A lone cysteine sits in a largely helical patch of a DUF4254 domain-containing protein from Actinomycetota, among arginines, acidic side chains and a few aliphatic ones. This patch is the target site for a 63-residue minibinder that faces it with two helices and the loop between them.

Target sequence: MIDIVDLHRRCLLGSAEAQLWSEHCASDARSNEPGPGQRFAIVATHALDNVTALWQSRLPSIPHDDSASVVPRDRTHVGEYLNTLRAEVTELENATDPDVDPSTKRMCRRIACEVDLLLEEASRLRVDL

Starting binder: SEEEEIEKRLPQRLKEVYRWILDKVEENGGEVTDEIKDEGSKLKTKANKEYDKEIEEYDKKVS

Co-folded model of the target and the binder:
Amino acid sequence: MIDIVDLHRRCLLGSAEAQLWSEHCASDARSNEPGPGQRFAIVATHALDNVTALWQSRLPSIPHDDSASVVPRDRTHVGEYLNTLRAEVTELENATDPDVDPSTKRMCRRIACEVDLLLEEASRLRVDL
Amino acid sequence: SEEEEIEKRLPQRLKEVYRWILDKVEENGGEVTDEIKDEGSKLKTKANKEYDKEIEEYDKKVS
């Protein structure tokens, strides 16, 4: 069973990181020439906006203190972020009791779905992650 | 189970949305317009709402 304070922190950090990488992908989509990299960036922007919203969807129901800020972790590439995110939502899903907190477990599945779709699209487009 | 079927449909719906977005960008010569972004967002919202409705109905059955 995951600690509720840790869940709140994970949702804040997850949302902040997804928003940051969505902004990076949106910038790439605008600046890249037509091609597989731009196409991936377009899909990733939409998927990561959804991930941002998914992390945020759990926040209103979680008791919290005034933890003010989280800082996205320093990463150099979207692939590293996606692989880390995928591992972290699997860990959180496995630590979540579906009878106690089905909402968190479903959130993890939906985030994993978005990441898996992005990894599949990168493979289809032959984009190096 | 019914929940597993609901969970399987969401990736399929999202994949169709992302494919639609990419097809429209290609038809537009690689240019992403506000119109494509807005319609893509509407399609994504619809897919998410369909999932939410299916889950809500499932939860009522099992409660």

Every structure and outcome here comes from computer prediction, and none from an experiment. Each trial mutates the template, meaning the best binder so far, and is judged against it.

## Trial 1: Position 3

Glu3, near the start of the binder's first helix, forms a salt bridge with the target's Arg106. What does E3N do?

Prediction: The mutant is expected to be a weaker binder, so the template stays. Asn3 only grazes target Arg106 and Arg109, and the backbone of binder Gly30 loses its hydrogen bond to target Gln38. Asparagine is shorter than glutamate and uncharged, which probably makes it a poor partner for these arginines.

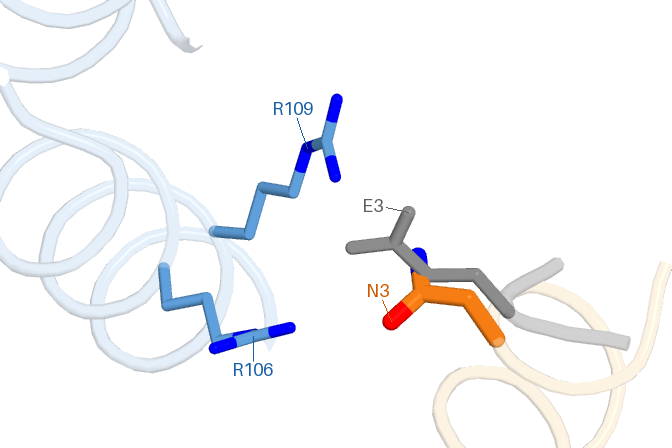
E3N beside Arg106 and Arg109, with the old side chain in gray, the new one in orange and target residues in blue. The close-ups each come from a single predicted structure, whose polar contacts are dashed; the description keeps to bonds found in a majority of the models.

## Trial 2: Position 52

In the second helix, binder Asp52 pairs with target Arg110. How does D52E, which lengthens the acid by one methylene, compare?

Prediction: This mutation is expected to enhance affinity, and it enters the template. Glu52 keeps the same salt bridge, while binder Lys15 gains contact with target Leu117. The longer side chain may meet the arginine more comfortably, and glutamate generally suits a helix better than aspartate does.

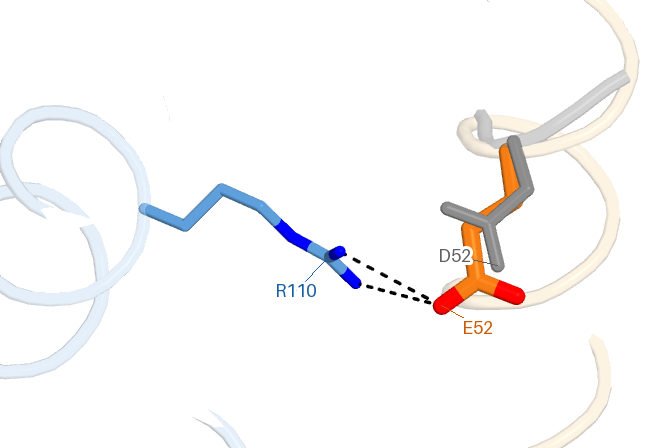
D52E with target Arg110.

## Trial 3: Position 19

Binder Arg19, in the first helix, starts out bridging to target Glu121 while lying near the similarly charged target Arg124. What follows from R19W?

Prediction: Affinity is expected to stay about the same, and Arg19 is retained. Trp19 donates a hydrogen bond to Glu121 and rests against Arg124. Giving up a favorable charge pairing and an unfavorable one together may leave little net difference.

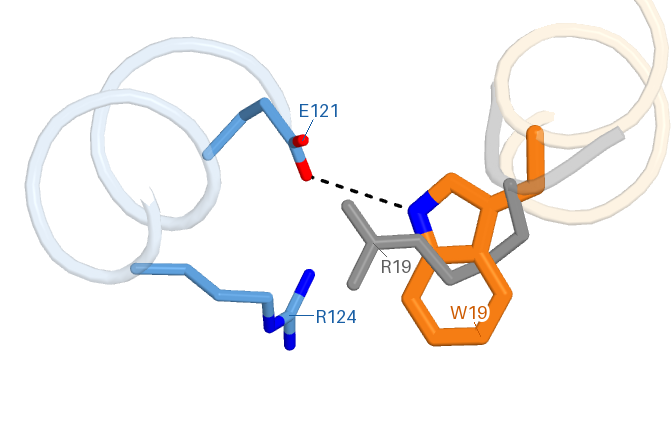
R19W with target Glu121 and Arg124.

## Trial 4: Position 37

Lys37, early in the binder's second helix, holds its positive charge close to target Arg30. What is the effect of K37Y?

Prediction: The result is expected to be a stronger binder and becomes the template. Tyr37 lies against target Thr45 and His46 and forms a hydrogen bond with target Asp49. Elsewhere, binder Leu22 picks up contact with target Glu121. The gain could come from relieving the repulsion with Arg30, from the ring's new contacts, or from both.

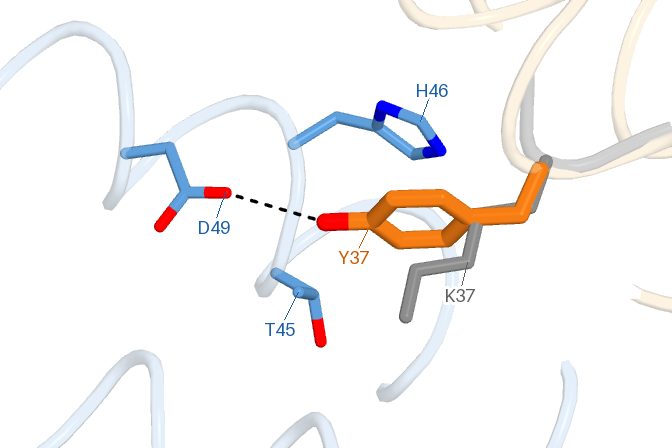
K37Y with target Thr45, His46 and Asp49.

## Trial 5: Positions 14 and 55

Binder Leu14, in the first helix, makes a hydrophobic contact with target Leu117, and binder Ile55, in the second, leans on target Arg106. How does L14K+I55Y fare?

Prediction: The pair is expected to reduce affinity and is dropped. Lys14 still touches Leu117 and adds a salt bridge to target Glu114, while Tyr55 stays against Arg106. Binder Lys44 gains a bridge to target Asp49, but binder Glu3 loses its bridge to Arg106, and binder Asn48 its hydrogen bond to target Arg110.

Placing a charge beside a leucine may be costly, or the bulky tyrosine may disturb the arginines. The trial cannot separate these possibilities.

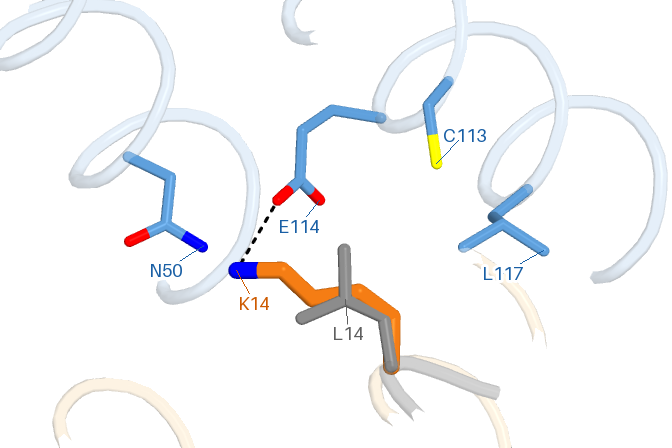
L14K with target Asn50, Cys113, Glu114 and Leu117.

## Trial 6: Positions 44 and 59

Midway along the second helix, binder Lys44 lies against target His46 and hydrogen bonds to its backbone. Near the end of that helix, binder Asp59 pairs with target Arg106. What happens with K44E+D59N?

Prediction: Little change in affinity is expected, and the template stands. Glu44 still touches His46, but it lacks the hydrogen bond and sits near the negative charge of target Glu114. Asn59 has no lasting hold on the target. Arg106, however, gains a salt bridge from binder Glu7 and a hydrogen bond from binder Tyr51, which may offset the losses.

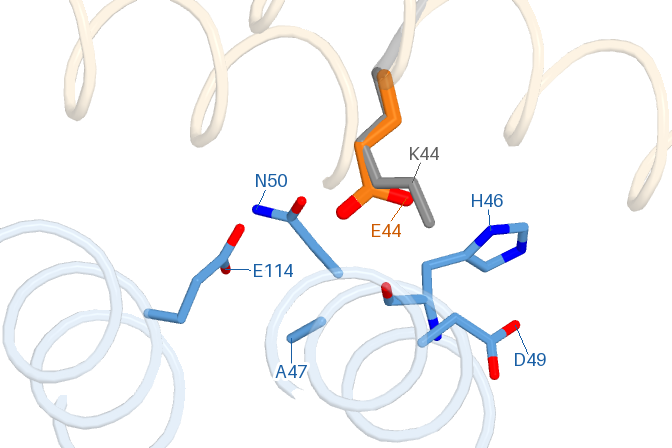
K44E with target His46, Ala47, Asp49, Asn50 and Glu114.

## Trial 7: Positions 55 and 58

Binder Ile55 rests on target Arg106, which binder Tyr58, a helical turn later, only brushes. Where does I55L+Y58H lead?

Prediction: This design is expected to be a much weaker binder and is discarded. Leu55 remains against Arg106, His58 makes no persistent contact, and binder Leu22 parts from target Glu121. Such modest contact changes do not explain so large a drop. Both pairs that replace Ile55 fare worse, hinting that its branched shape matters, though each includes another mutation.

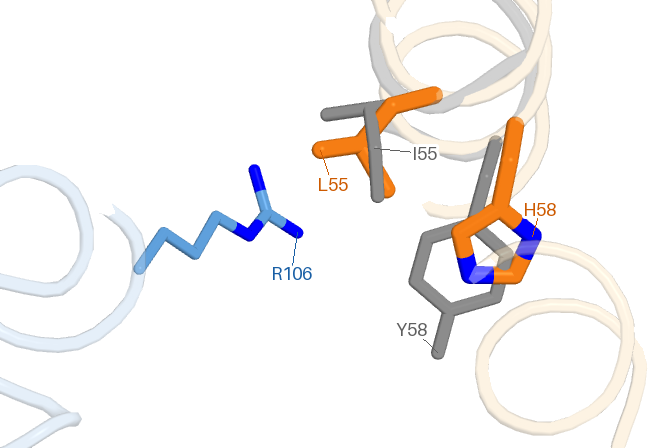
I55L+Y58H with target Arg106.

## Trial 8: Position 56

Glu56, in the binder's second helix, does not consistently touch the target. What does E56A bring?

Prediction: Essentially the same affinity is expected, so Glu56 stays. Ala56 is also clear of the target, although binder Arg19 settles against target Arg124. A position away from the interface can plausibly take either of these helix-friendly residues.

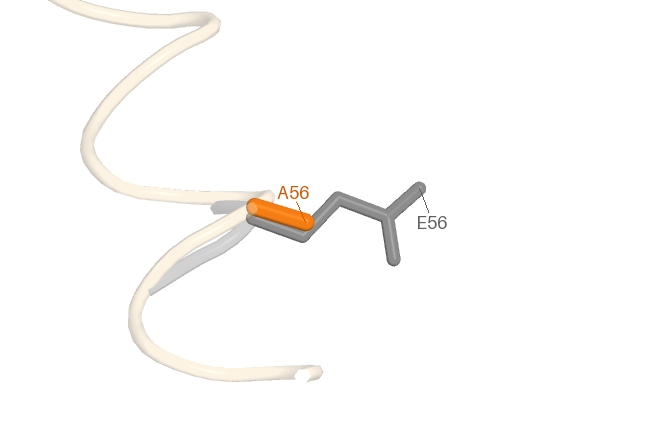
E56A, with no target residue near enough to draw.

## Trial 9: Positions 32 and 41

Val32, in the binder's loop, sits against target Ile42, while binder Ser41, in the second helix, hydrogen bonds to target His46. How does V32Q+S41T compare?

Prediction: The mutant is expected to bind about as well as the template and is not adopted. Gln32 keeps contact with Ile42 and forms its own hydrogen bond to His46, which Thr41 now scarcely reaches. The histidine effectively changes partners, so gain and loss may cancel.

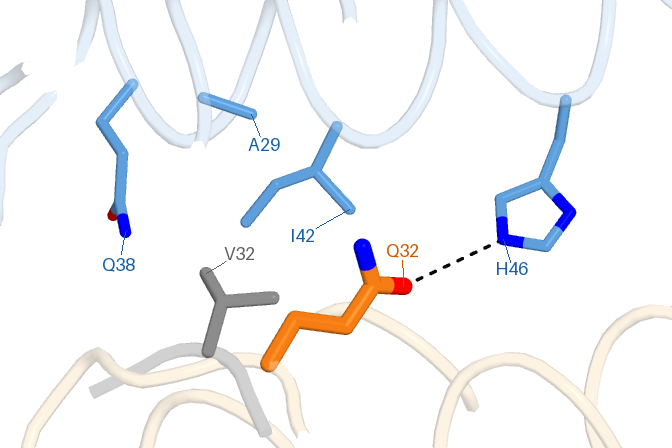
V32Q with target Ala29, Gln38, Ile42 and His46.

## Trial 10: Position 59

The template still has Asp59 in a salt bridge with target Arg106. What comes of D59G?

Prediction: Removing the side chain is expected to reduce affinity, and Asp59 is kept. Gly59 offers the arginine nothing, and binder Leu22 loses touch with target Glu121. The missing bridge may be only part of the reason, since Asn59 also lacks it in the neutral trial 6. There Arg106 finds other partners, whereas here it gains none, and glycine may also loosen the end of the helix.

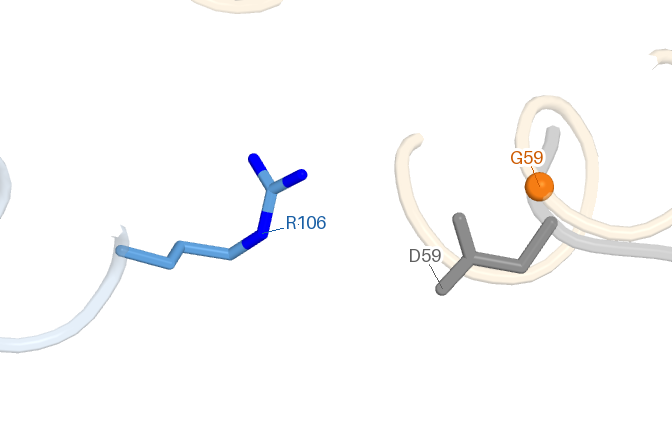
D59G with target Arg106.

## Trial 11: Positions 15 and 37

In the first helix, binder Lys15 lies along target Leu117 and bridges to target Glu120. Binder Tyr37 contacts target Thr45, His46 and Asp49. What is the result of K15L+Y37S?

Prediction: No appreciable shift in affinity is expected, and the template is unchanged. Leu15 does not stay in contact with the target, and Ser37 only skims target Arg30 and His46. New contacts may compensate, including a bridge from binder Glu3 to target Arg109.

Serine, like tyrosine, avoids a positive charge beside Arg30. That suggests removing the lysine matters in trial 4, although the accompanying K15L leaves this uncertain.

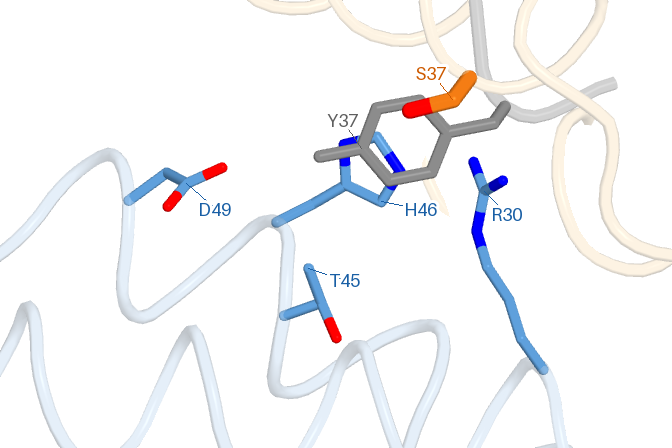
Y37S with target Arg30, Thr45, His46 and Asp49.

## Trial 12: Position 22

Leu22, in the binder's first helix, nestles among target Arg39, Val43 and Glu121. What does the larger, aromatic side chain of L22F do?

Prediction: It is expected to reduce affinity sharply, so the leucine remains. Phe22 touches the same residues and reaches target Leu125 as well, but binder Tyr18 loses contact with target Ala47. The rigid ring may be too bulky for this space and shift the neighboring tyrosine from its seat.

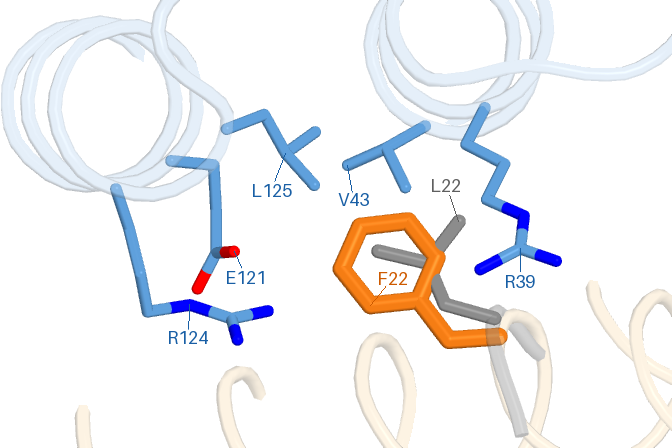
L22F with target Arg39, Val43, Glu121, Arg124 and Leu125.

## Trial 13: Positions 11 and 19

Binder Pro11, in the first helix, rests on the site's cysteine, Cys113. In the current template, binder Arg19 lies near the positive charge of target Arg124. How does P11F+R19K fare?

Prediction: An equally strong binder, or nearly so, is expected, and neither mutation is kept. Phe11 spreads over target Cys113, Asp116 and Leu117, while Lys19 makes no sustained contact. Broader coverage at position 11 brings no evident net benefit, perhaps because part of the surface under the ring is charged.

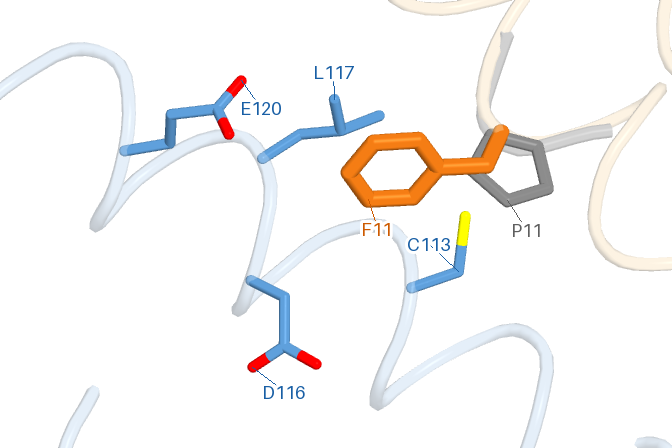
P11F with target Cys113, Asp116, Leu117 and Glu120.

## Trial 14: Positions 18 and 52

Tyr18, in the binder's first helix, lies among target Val43, Ala47 and Leu117 and hydrogen bonds to target Glu114. Binder Glu52 pairs with target Arg110. What follows from Y18F+E52P?

Prediction: A far weaker binder is expected, and the pair is rejected. The mutant cannot be placed reliably on the target, so its contacts are unknown. Phenylalanine lacks the hydroxyl that meets Glu114, while proline removes the acid facing Arg110 and tends to break a helix. Either mutation, or both, could be responsible.

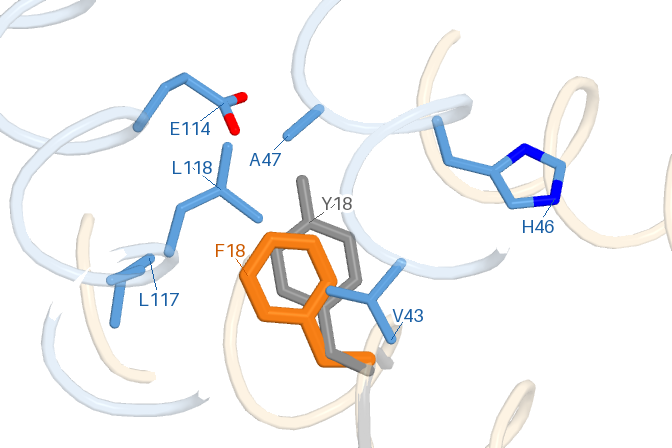
Y18F with target Val43, His46, Ala47, Glu114, Leu117 and Leu118.

## Trial 15: Position 3

Binder Glu3 still bridges to target Arg106. What is the effect of E3D, which keeps the charge on a shorter side chain?

Prediction: Affinity is expected to fall, and Glu3 is retained. Asp3 fails to hold any contact with the target. Since aspartate and asparagine both do worse here, charge alone seems insufficient, and the position probably needs glutamate's reach.

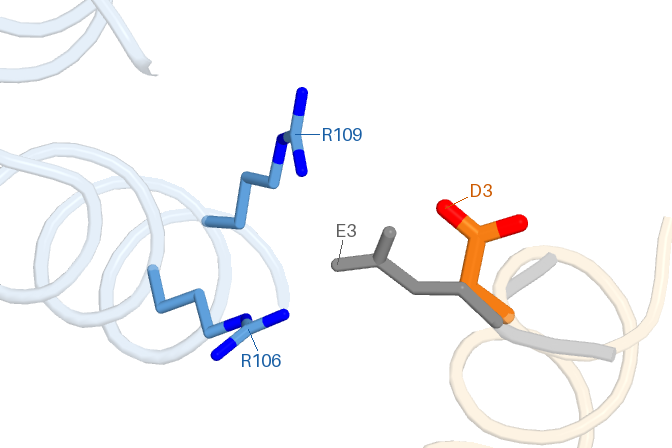
E3D with target Arg106 and Arg109.

## Trial 16: Positions 11 and 26

Binder Pro11 sits on target Cys113, and binder Glu26, late in the first helix, makes only glancing contact with target Arg39. What does P11R+E26D do?

Prediction: Together the mutations are expected to enhance affinity, and both are carried forward. Arg11 lies across Cys113 and target Leu117 and forms a salt bridge with target Glu120, while Asp26 pairs with Arg39. Binder Glu3 and Glu7 also gain bridges to target Arg109.

Arginine plausibly suits position 11 because its aliphatic stem can cover a nonpolar surface while its tip meets an acid. Neither mutation is tested alone, so the credit belongs to the pair.

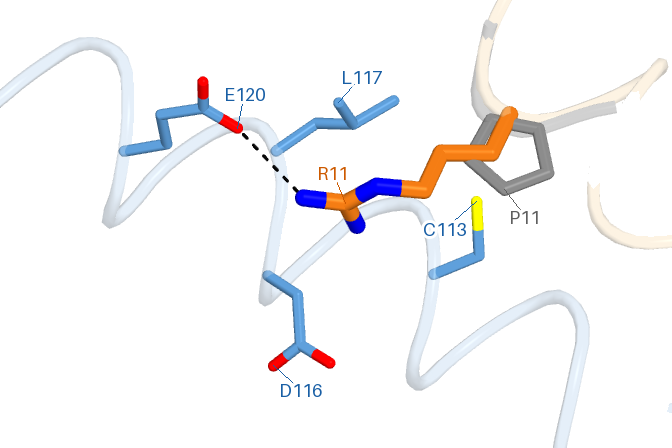
P11R with target Cys113, Asp116, Leu117 and Glu120.

## The resulting design

The best design carries P11R+E26D+K37Y+D52E. It is expected to be a much stronger binder than the starting sequence, and its interface is predicted with confidence.

Final binder: SEEEEIEKRLRQRLKEVYRWILDKVDENGGEVTDEIYDEGSKLKTKANKEYEKEIEEYDKKVS

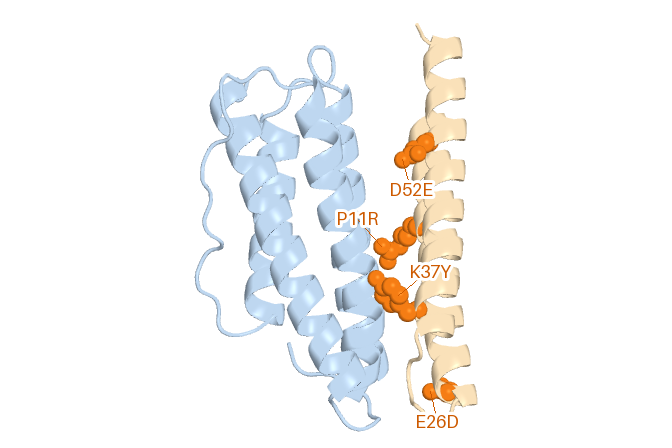
The whole final complex, with the target in pale blue, the binder in pale orange and the side chains that differ from the start as orange spheres.

## What does this target want from a binder?

The predictions favor a nonpolar strip along the first helix that fits without crowding. Binder Leu14 and Tyr18 cover target Leu117, with the tyrosine also meeting target Val43, Ala47 and Glu114. Binder Leu22, Val25 and the loop's Val32 gather around target Ile42, and binder Ile21 rests on target His46. Leucine is clearly preferred to phenylalanine at position 22.

Around this strip, the predictions favor acids that can reach the target's arginines: Glu3 and Glu7 toward Arg106 and Arg109, Glu52 toward Arg110, and Asp59 toward Arg106. Length matters, with glutamate preferred to aspartate at positions 3 and 52. Binder Arg11 and Asp26, facing target Glu120 and Arg39, are favored as a pair. Position 37 does better with an uncharged residue such as tyrosine than with lysine, while positions 19 and 56 appear tolerant.

The changes to avoid, on these predictions, are shortening Glu3, placing phenylalanine at 22 and placing glycine at 59. L14K+I55Y, I55L+Y58H and Y18F+E52P are also disfavored, though only as pairs, so the cautious choice is to keep Leu14, Tyr18, Ile55 and Tyr58 and to leave proline out of the second helix.